# A helical minibinder against a cyanobacterial S1-domain protein

The target is an S1 RNA-binding domain-containing protein from Cyanophyceae, possibly just one domain of it.

Target sequence: MNSNLSSLSPGDIVIGKVVSLEPGGALIDIGAPTAIFLPIWEMSINEIDSPEEVLQLNETREFLVVVNDYDIEGNLMVSLSLRQLEKKLAWERVCQMQAENVTVYARVIEAKRYSVLVEIEGLYGTIYNYYLCSRELNGQLIGEELFIKILKVDEHLNRLLLSYSGALALDEQIKH

Starting binder, 63 residues: MTEEQLLQELDLFDEFVKRNGFSEEKTDQLFDEFFELVDKSQAGTIGYEEFLKEVAELLKEKE

Predicted starting complex, target first:
């Protein structure tokens, strides 16, 4: 447990213990005077039906501090999130994938005239038509998995730009 | 135009479109015109500086 709660800031990671589970969320003990309520919509990137899908009673784990504020009586009001922690870690993973220049699968969620939206690591990324194989990929791709490379990662702007790996095939002959 | 230049210009263009909150129809139109310019630049029909000038003109035509 972190003993310096008065120094918490948004973006800090704290260790907490699950002290109760309810249909609407969980109570988390981080060493504060009162346990902190974690609502069910902050427990996972994915929609879940009950807190037991991701947490167990008495479990100790990391939580992300989202808000560190005070109520009108001066009591510390801390807000926590597992969903936002999952997103932070997902951004770190895609950054590493880009740095290592790996190719991964991503599933097409939506198709627009100029781009497709894909899901990777629980994040959404965009493949613009320029980076698609236009002859074979102008059709309905929703639900299909594409083998992609990561072009740009920018967590602050919530921007993930990708390329279909087949669109890069012409450079292959000089690299093998 | 290099791949790095293209990514930078595409990123700036996308940010501009998002920031201005254009309709879906206008957004499609703007991206169609942008990628037409990219095709011309990659084919060598226009140079990178001419590409930048044309994109700037495209951005001035907003409603």
């Amino acid at each position: 447990m972190n003993s310096n709660l008065s120094s918490l800031s948004p973006g800090d990671i704290v260790i907490g213990k699950v002290v109760s589970l309810e249909p609407g969320g969980a109570l988390i003990d981080i060493g504060a005077p009162t346990a902190i309520f974690l609502p069910i919509w902050e427990m996972s990137i994915n929609e879940i039906d009950s807190p037991e899908e991701v947490l167990q009673l008495n479990e100790t784990r990391e939580f992300l501090v989202v808000v560190n504020d005070y109520d009108i009586e001066g009591n510390l009001m801390v807000s926590l999130s597992l969903r936002q922690l999952e997103k932070k870690l997902a951004w770190e993973r895609v950054c590493q994938m880009q740095a290592e220049n790996v190719t991964v699968y991503a599933r097409v969620i939506e198709a627009k005239r100029y781009s497709v939206l894909v899901e990777i690591e629980g994040l959404y990324g965009t493949i613009y038509n320029y980076y698609l194989c236009s002859r074979e990929l102008n059709g309905q791709l929703i639900g299909e998995e594409l083998f992609i490379k990561i072009l740009k990662v920018d967590e602050h702007l919530n921007r993930l730009l990708l390329s279909y790996s087949g669109a890069l095939a012409l450079d292959e002959q000089i690299k093998h | 135009m290099t791949e790095e230049q293209l990514l930078q210009e595409l990123d700036l263009f996308d940010e501009f479109v998002k920031r201005n909150g254009f309709s879906e129809e206008k957004t499609d139109q703007l991206f169609d015109e942008f990628f037409e310019l990219v095709d011309k630049s990659q084919a060598g029909t226009i140079g990178y500086e001419e590409f930048l000038k044309e994109v700037a003109e495209l951005l001035k035509e907003k409603e």

Every structure and outcome here is computed rather than measured, with each effect judged by how a prediction model rates the interface.

The binder lays two helices across a patch of target strands and loops rich in tyrosine and basic residues. On helix 1, Glu3 hydrogen bonds to the target's Tyr131, Leu6 rests on Tyr130, Leu7 on Tyr131 and Leu151, and Leu10 on Tyr128. The binder's Asp11 forms salt bridges with Lys152 and Arg159, while Asp14 pairs with Arg159 and hydrogen bonds to Tyr128. Helix 2 sets Thr27, Phe31, Phe35 and Val38 along the target's Tyr114, Tyr128 and Tyr130, with Asp28 and Asp32 beside its Arg113.

Each candidate is built on, and compared with, the best design so far, called the template. Mutations always refer to the binder.

## Candidate 1

D11Q/D14W/T27Y/F31N ranks lower than the starting design, which remains the template. The model cannot place this binder reliably. Both acids facing the target's Arg159 are gone, as is the ring between Tyr114 and Tyr128, so several losses could be responsible.

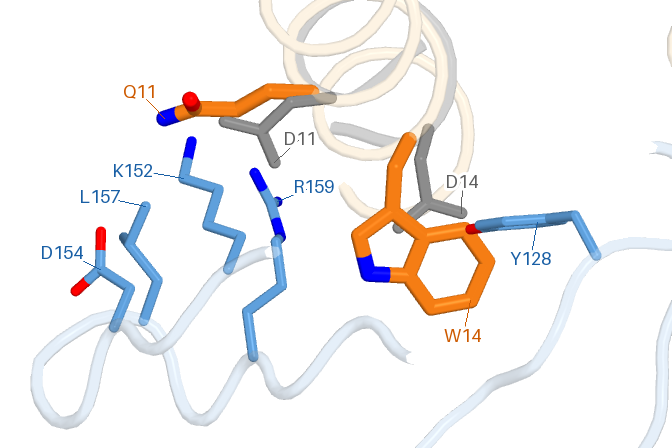
D14W and D11Q, laid onto the earlier pose near the target's Tyr128, Lys152 and Arg159, with old side chains gray, new ones orange and target residues blue. The close-ups each come from a single predicted structure, whose polar contacts are dashed; the text follows the consensus of the predictions, so the two can differ.

## Candidate 2

E3P/D28M/F31Y/D39F also ranks lower, and its position is uncertain. Proline cannot reproduce Glu3's hydrogen bond to the target's Tyr131, and Tyr31 adds a hydroxyl to a ring that lay among tyrosines. Neither effect is isolated.

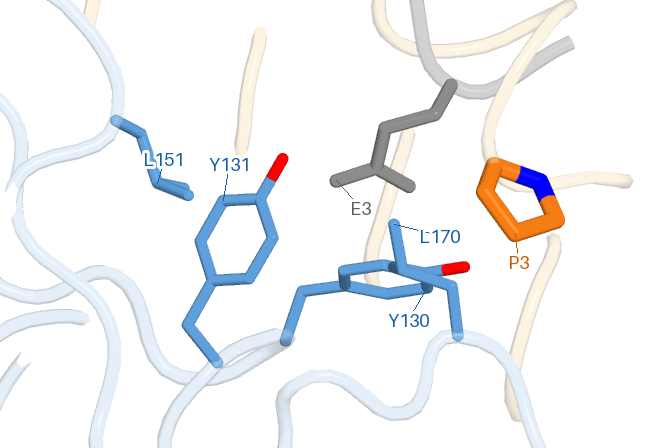
E3P beside the target's Tyr130, Tyr131 and Leu151.

## Candidate 3

E3Q/D14E/E15D ranks higher and becomes the template. Glu14 keeps the aspartate's links to the target's Tyr128 and Arg159. Gln3 gives up the hydrogen bond to Tyr131, and Asp15 loses a faint contact with Arg159. The longer acid at 14 may reach its partners more comfortably, but the contacts do not explain the gain.

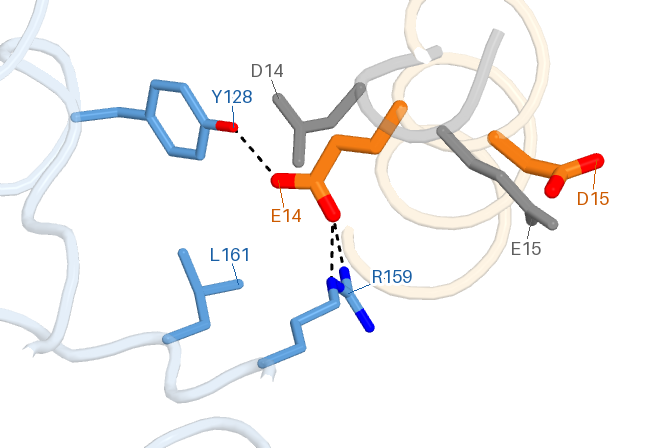
D14E and E15D with the target's Tyr128, Arg159 and Leu161.

## Candidate 4

With D11V alone, the design ranks much higher, and valine is carried forward. Asp11 formed a salt bridge with the target's Arg159. Val11 still lies against that arginine, and the binder's Asp15 takes over the charge pairing. Arginine has a hydrocarbon stem as well as a charged tip, so a compact nonpolar residue plausibly covers the stem while neighbouring acids serve the tip.

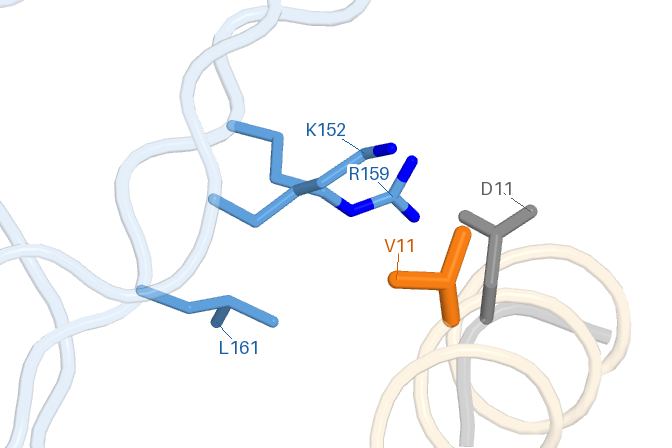
D11V among the target's Lys152, Arg159 and Leu161.

## Candidate 5

D28E/F31L/F35V/D39H ranks far lower, with no dependable placement. Phe31 and Phe35 spanned the target's Tyr114, Tyr128 and Tyr130, and smaller aliphatic side chains probably cover those rings poorly.

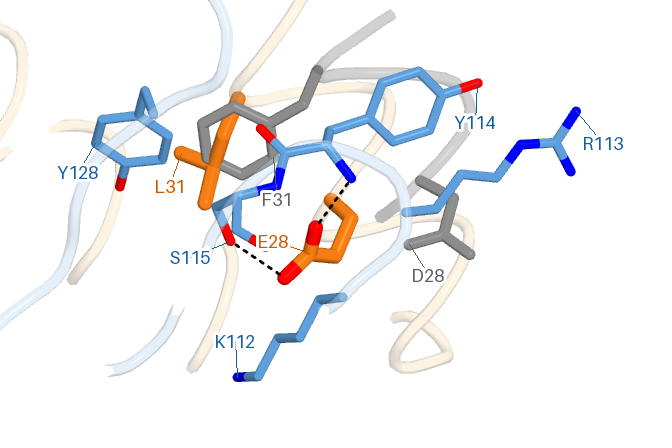
D28E and F31L near the target's Arg113, Tyr114 and Tyr128.

## Candidate 6

L7V/T27L/F35Y falls well below the template. Val7 still reaches the target's Leu151 and Lys152, but Leu27 loses Tyr114. Tyr35 hydrogen bonds to the backbone of Tyr114 and Asn129 instead of resting on Tyr128 and Tyr130. Meanwhile the binder's Phe31 leaves Tyr128 and Glu14 loses its salt bridge to Arg159, apparently a poor exchange.

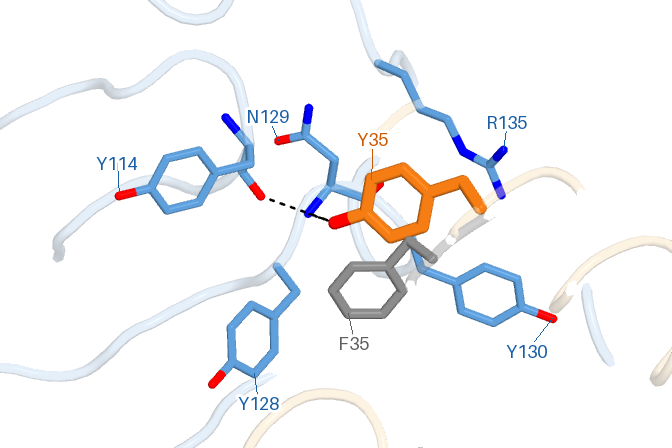
F35Y with the target's Tyr114, Tyr128, Asn129 and Tyr130.

## Candidate 7

Q3N/L7R/F35M ranks much lower, and the model settles on no clear arrangement. Arg7 would bring positive charge to where leucine met the target's Leu151 and Lys152, while Met35 removes an interface ring. Either could contribute.

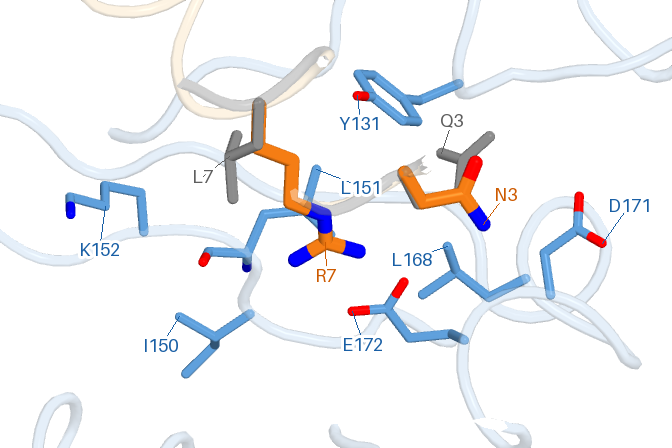
Q3N and L7R, laid onto the earlier pose near the target's Tyr131, Leu151 and Lys152.

## Candidate 8

Q42K on its own ranks lower. Glutamine and lysine both merely graze the target's Tyr130, so the contacts offer no explanation.

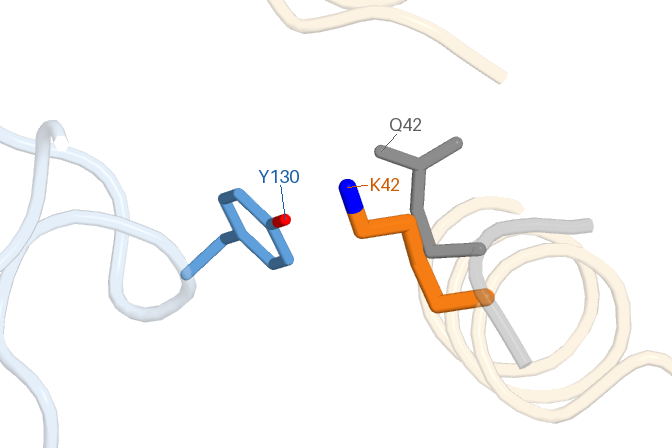
Q42K beside the target's Tyr130.

## Candidate 9

For F35Y/V38A/Q42E, the ranking drops steeply. Ala38 still meets the target's Tyr130, but Tyr35 trades Tyr128 for Asn129 and the binder shifts. Despite new contacts from Leu7 and Val11, Phe31 again leaves Tyr128 and Glu14 again loses its bridge to Arg159. The shared pattern with candidate 6 casts suspicion on Tyr35's hydroxyl, though F35Y is not isolated in either.

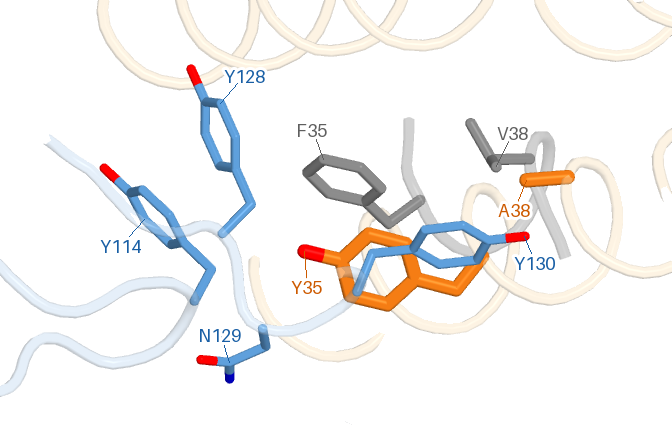
F35Y and V38A near the target's Tyr128, Asn129 and Tyr130.

## Candidate 10

The single mutation V11N ranks far lower. Asn11 hydrogen bonds to the target's Lys152 instead of lying against Arg159, and the binder moves. Its Leu10 and Glu14 turn to Lys152 at the expense of their links to Tyr128, and Leu7 leaves Leu151. A small polar group here seems to draw helix 1 out of register.

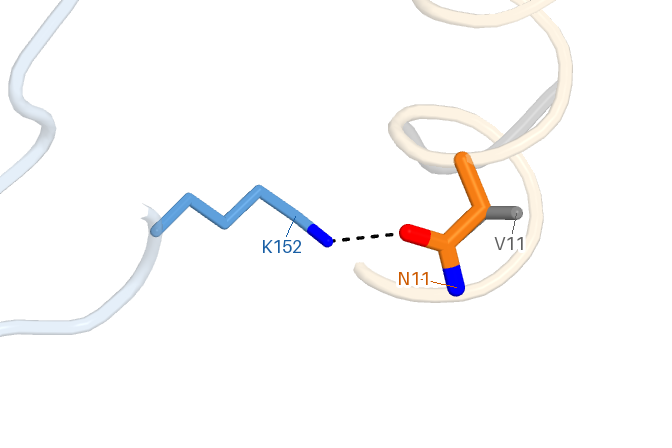
V11N beside the target's Lys152, with the old binder laid onto the new pose.

## Candidate 11

D28Y/F31K/D39N ranks well below the template. Tyr28 gains a hydrogen bond to the target's Arg113, but Lys31 reaches only Tyr114, where phenylalanine also reached Tyr128. Although some new hydrogen bonds appear elsewhere, helix 2 loosens: Thr27 leaves Tyr114, and Phe35 and Val38 leave Tyr130.

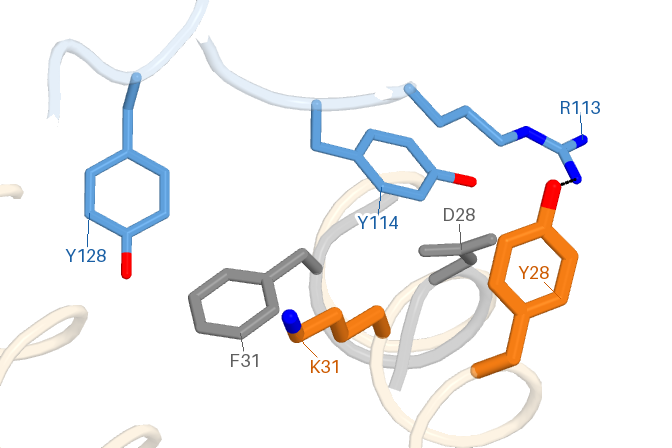
D28Y and F31K with the target's Arg113, Tyr114 and Tyr128.

## Candidate 12

F31L by itself ranks lower. Leucine keeps the target's Tyr114 but misses Tyr128, and the binder's Thr27, Phe35 and Val38 lose the same contacts as in candidate 11. New hydrogen bonds from Lys18 and Asp32 do not compensate. Hydrophobicity alone seems insufficient, with the phenyl ring's size and shape helping to seat the whole helix.

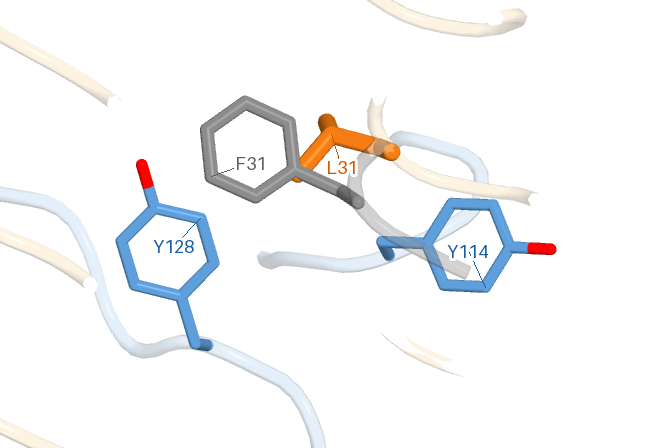
F31L with the target's Tyr114 and Tyr128.

## Candidate 13

L6F/D15Y/F31I ranks much lower and yields no trustworthy complex. It enlarges the residue against the target's Tyr130, removes Asp15's salt bridge to Arg159 and again replaces the ring at 31, so the blame cannot be divided.

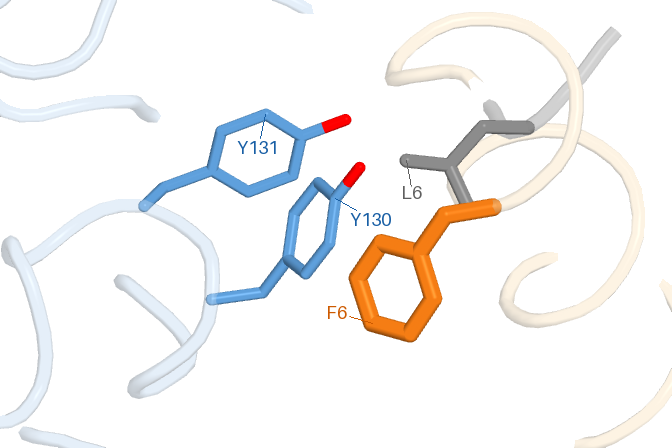
L6F near the target's Tyr130 and Tyr131.

## Candidate 14

L7V/V11A/E14R lands far below the template, without a reliable pose. Two nonpolar contacts are trimmed, and Arg14 puts a positive charge where glutamate paired with the target's Arg159. Repulsion is a likely contributor.

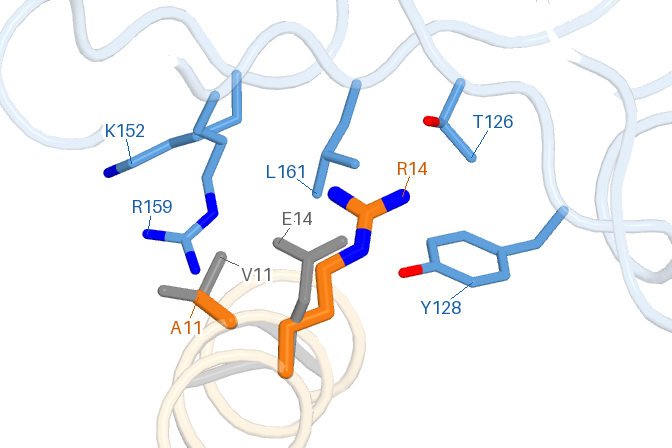
E14R and V11A, laid onto the earlier pose near the target's Tyr128, Lys152 and Arg159.

## Candidate 15

E4S/L7I/V11W/Q29V ranks lower. Ile7 preserves leucine's contacts, and positions 4 and 29 stay clear of the target. Trp11 spreads over the target's Lys152, Asp154, Arg159 and Leu161 and adds a backbone hydrogen bond to Arg159. The contacts do not account for the decline, and a broader footprint is evidently no guarantee of a higher rank.

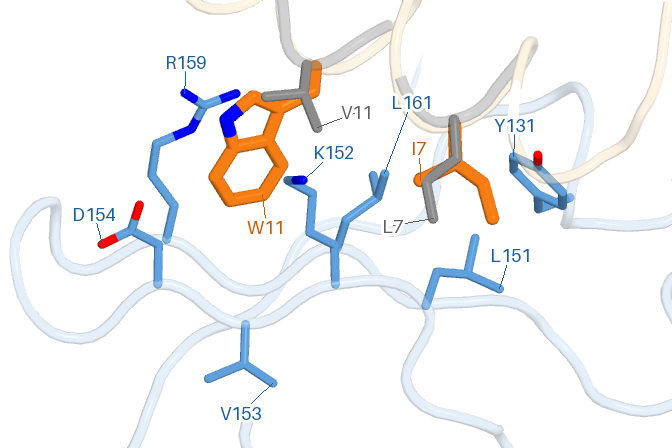
V11W and L7I among the target's Leu151, Lys152, Asp154, Arg159 and Leu161.

## Candidate 16

With L6R/V11L/D15F/F35A, the design ranks far lower and its placement is unresolved. Both Val11 and Asp15, partners of the target's Arg159, are replaced, and alanine cannot span Tyr128 and Tyr130 as Phe35 did. This says little about Arg6 or Leu11 individually.

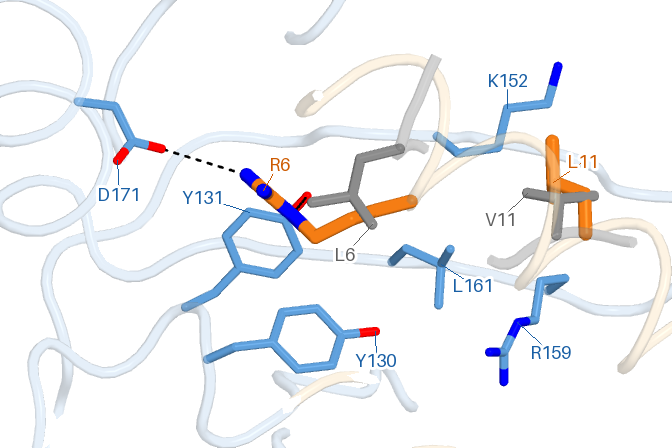
L6R and V11L near the target's Tyr130, Tyr131, Lys152 and Arg159.

## Candidate 17

L6E/E25D/T27K/D28S ranks higher, and all four mutations enter the template. Glu6 exchanges leucine's contact with the target's Tyr130 for a hydrogen bond to Tyr131, which the binder's Leu10 now also touches. Asp25 forms a salt bridge with Arg113 as Asp32 loses its own, and Ser28 only brushes that loop. Lys27 keeps contact with Tyr114, joined by Glu24, which also hydrogen bonds to it. Better polar pairing at both ends of the patch may explain the gain, but no single mutation can take the credit.

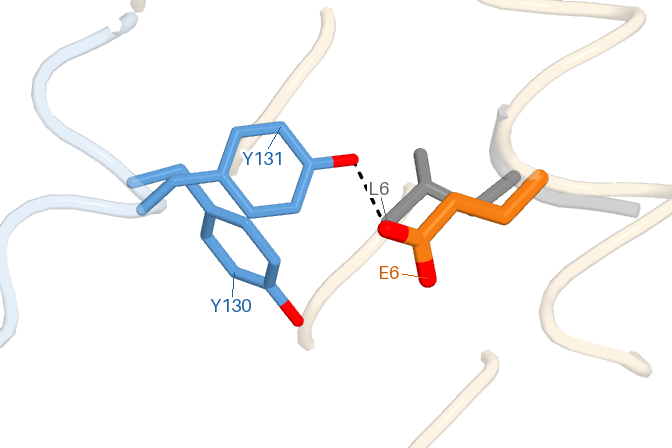
L6E with the target's Tyr130 and Tyr131.

## Candidate 18

Q3L/E4Q/E24V ranks much lower, and the model no longer positions the binder with confidence. In the template, Glu4 forms a salt bridge with the target's Lys152 and Glu24 hydrogen bonds to Tyr114. Losing these acids seems a likelier cause than changing the marginal Gln3.

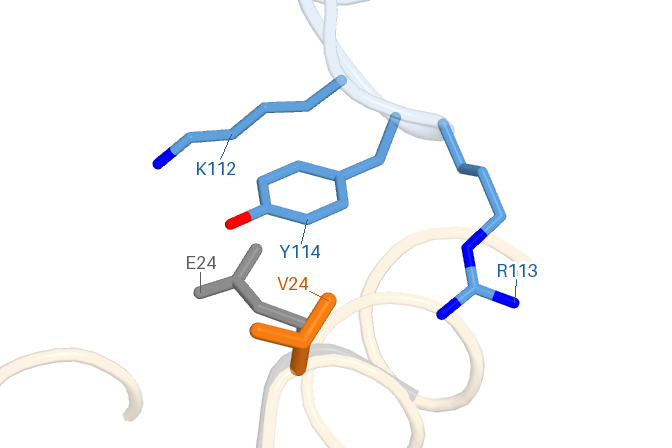
E24V, laid onto the earlier pose near the target's Lys112, Arg113 and Tyr114.

## Candidate 19

D39Y alone ranks far lower, leaving no credible pose. Asp39 only skims the target's Tyr130, so its contacts do not explain so large a drop. Added bulk or lost negative charge might be responsible.

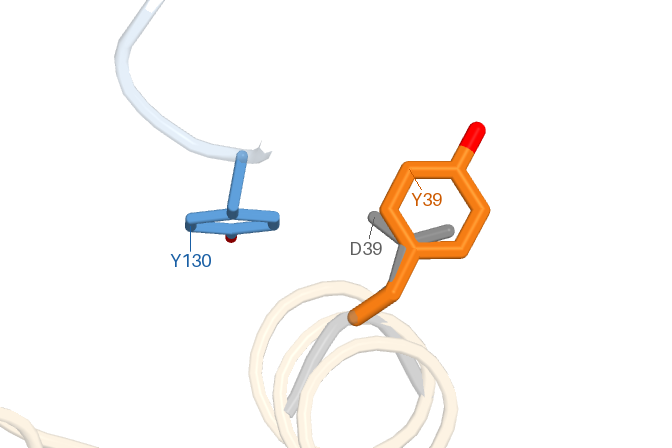
D39Y, laid onto the earlier pose beside the target's Tyr130.

## What the target wants from a binder

The best design is candidate 17, which carries E3Q/L6E/D11V/D14E/E15D/E25D/T27K/D28S. It ranks far higher than the start, and its interface is confidently predicted.

Final sequence: MTQEQELQELVLFEDFVKRNGFSEDKKSQLFDEFFELVDKSQAGTIGYEEFLKEVAELLKEKE

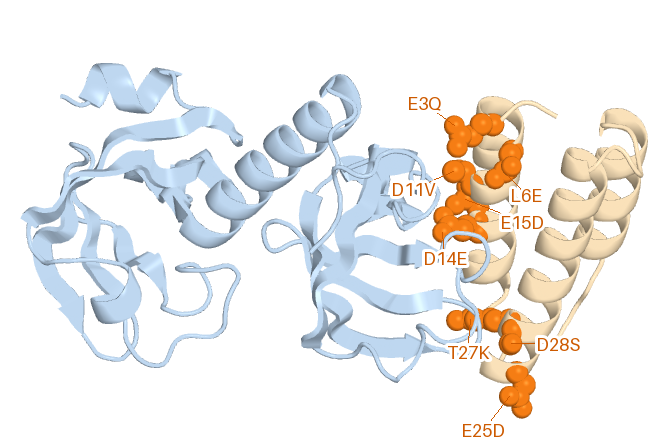
The whole final complex, with the target pale blue, the binder pale orange and side chains that differ from the start shown as orange spheres.

The predictions favor a nonpolar centre bordered by acids. On helix 1, Leu7 covers the target's Leu151 and Lys152, and Leu10 meets Tyr128, Tyr131 and Leu161. Position 11 does best with compact, nonpolar valine against Arg159, which outranks both aspartate and asparagine in direct comparisons. On helix 2, Phe31, Phe35 and Val38 follow the target's tyrosines. The case for phenylalanine is direct at 31, while at 35 it rests on combined mutations.

Around this centre, the favored design pairs Glu14 and Asp15 with the target's Arg159, Glu4 with Lys152 and Asp25 with Arg113. Its Glu6, Glu14 and Glu24 hydrogen bond to Tyr131, Tyr128 and Tyr114 respectively, though none of these acids is tested alone.

The predictions argue against replacing either phenylalanine, putting a small polar residue at 11, or introducing Tyr39 or Lys42 at the rim. More tentatively, they disfavor positive charge at 7 or 14. Above all, new hydrogen bonds do not appear to repay the loss of contact with the target's Tyr128.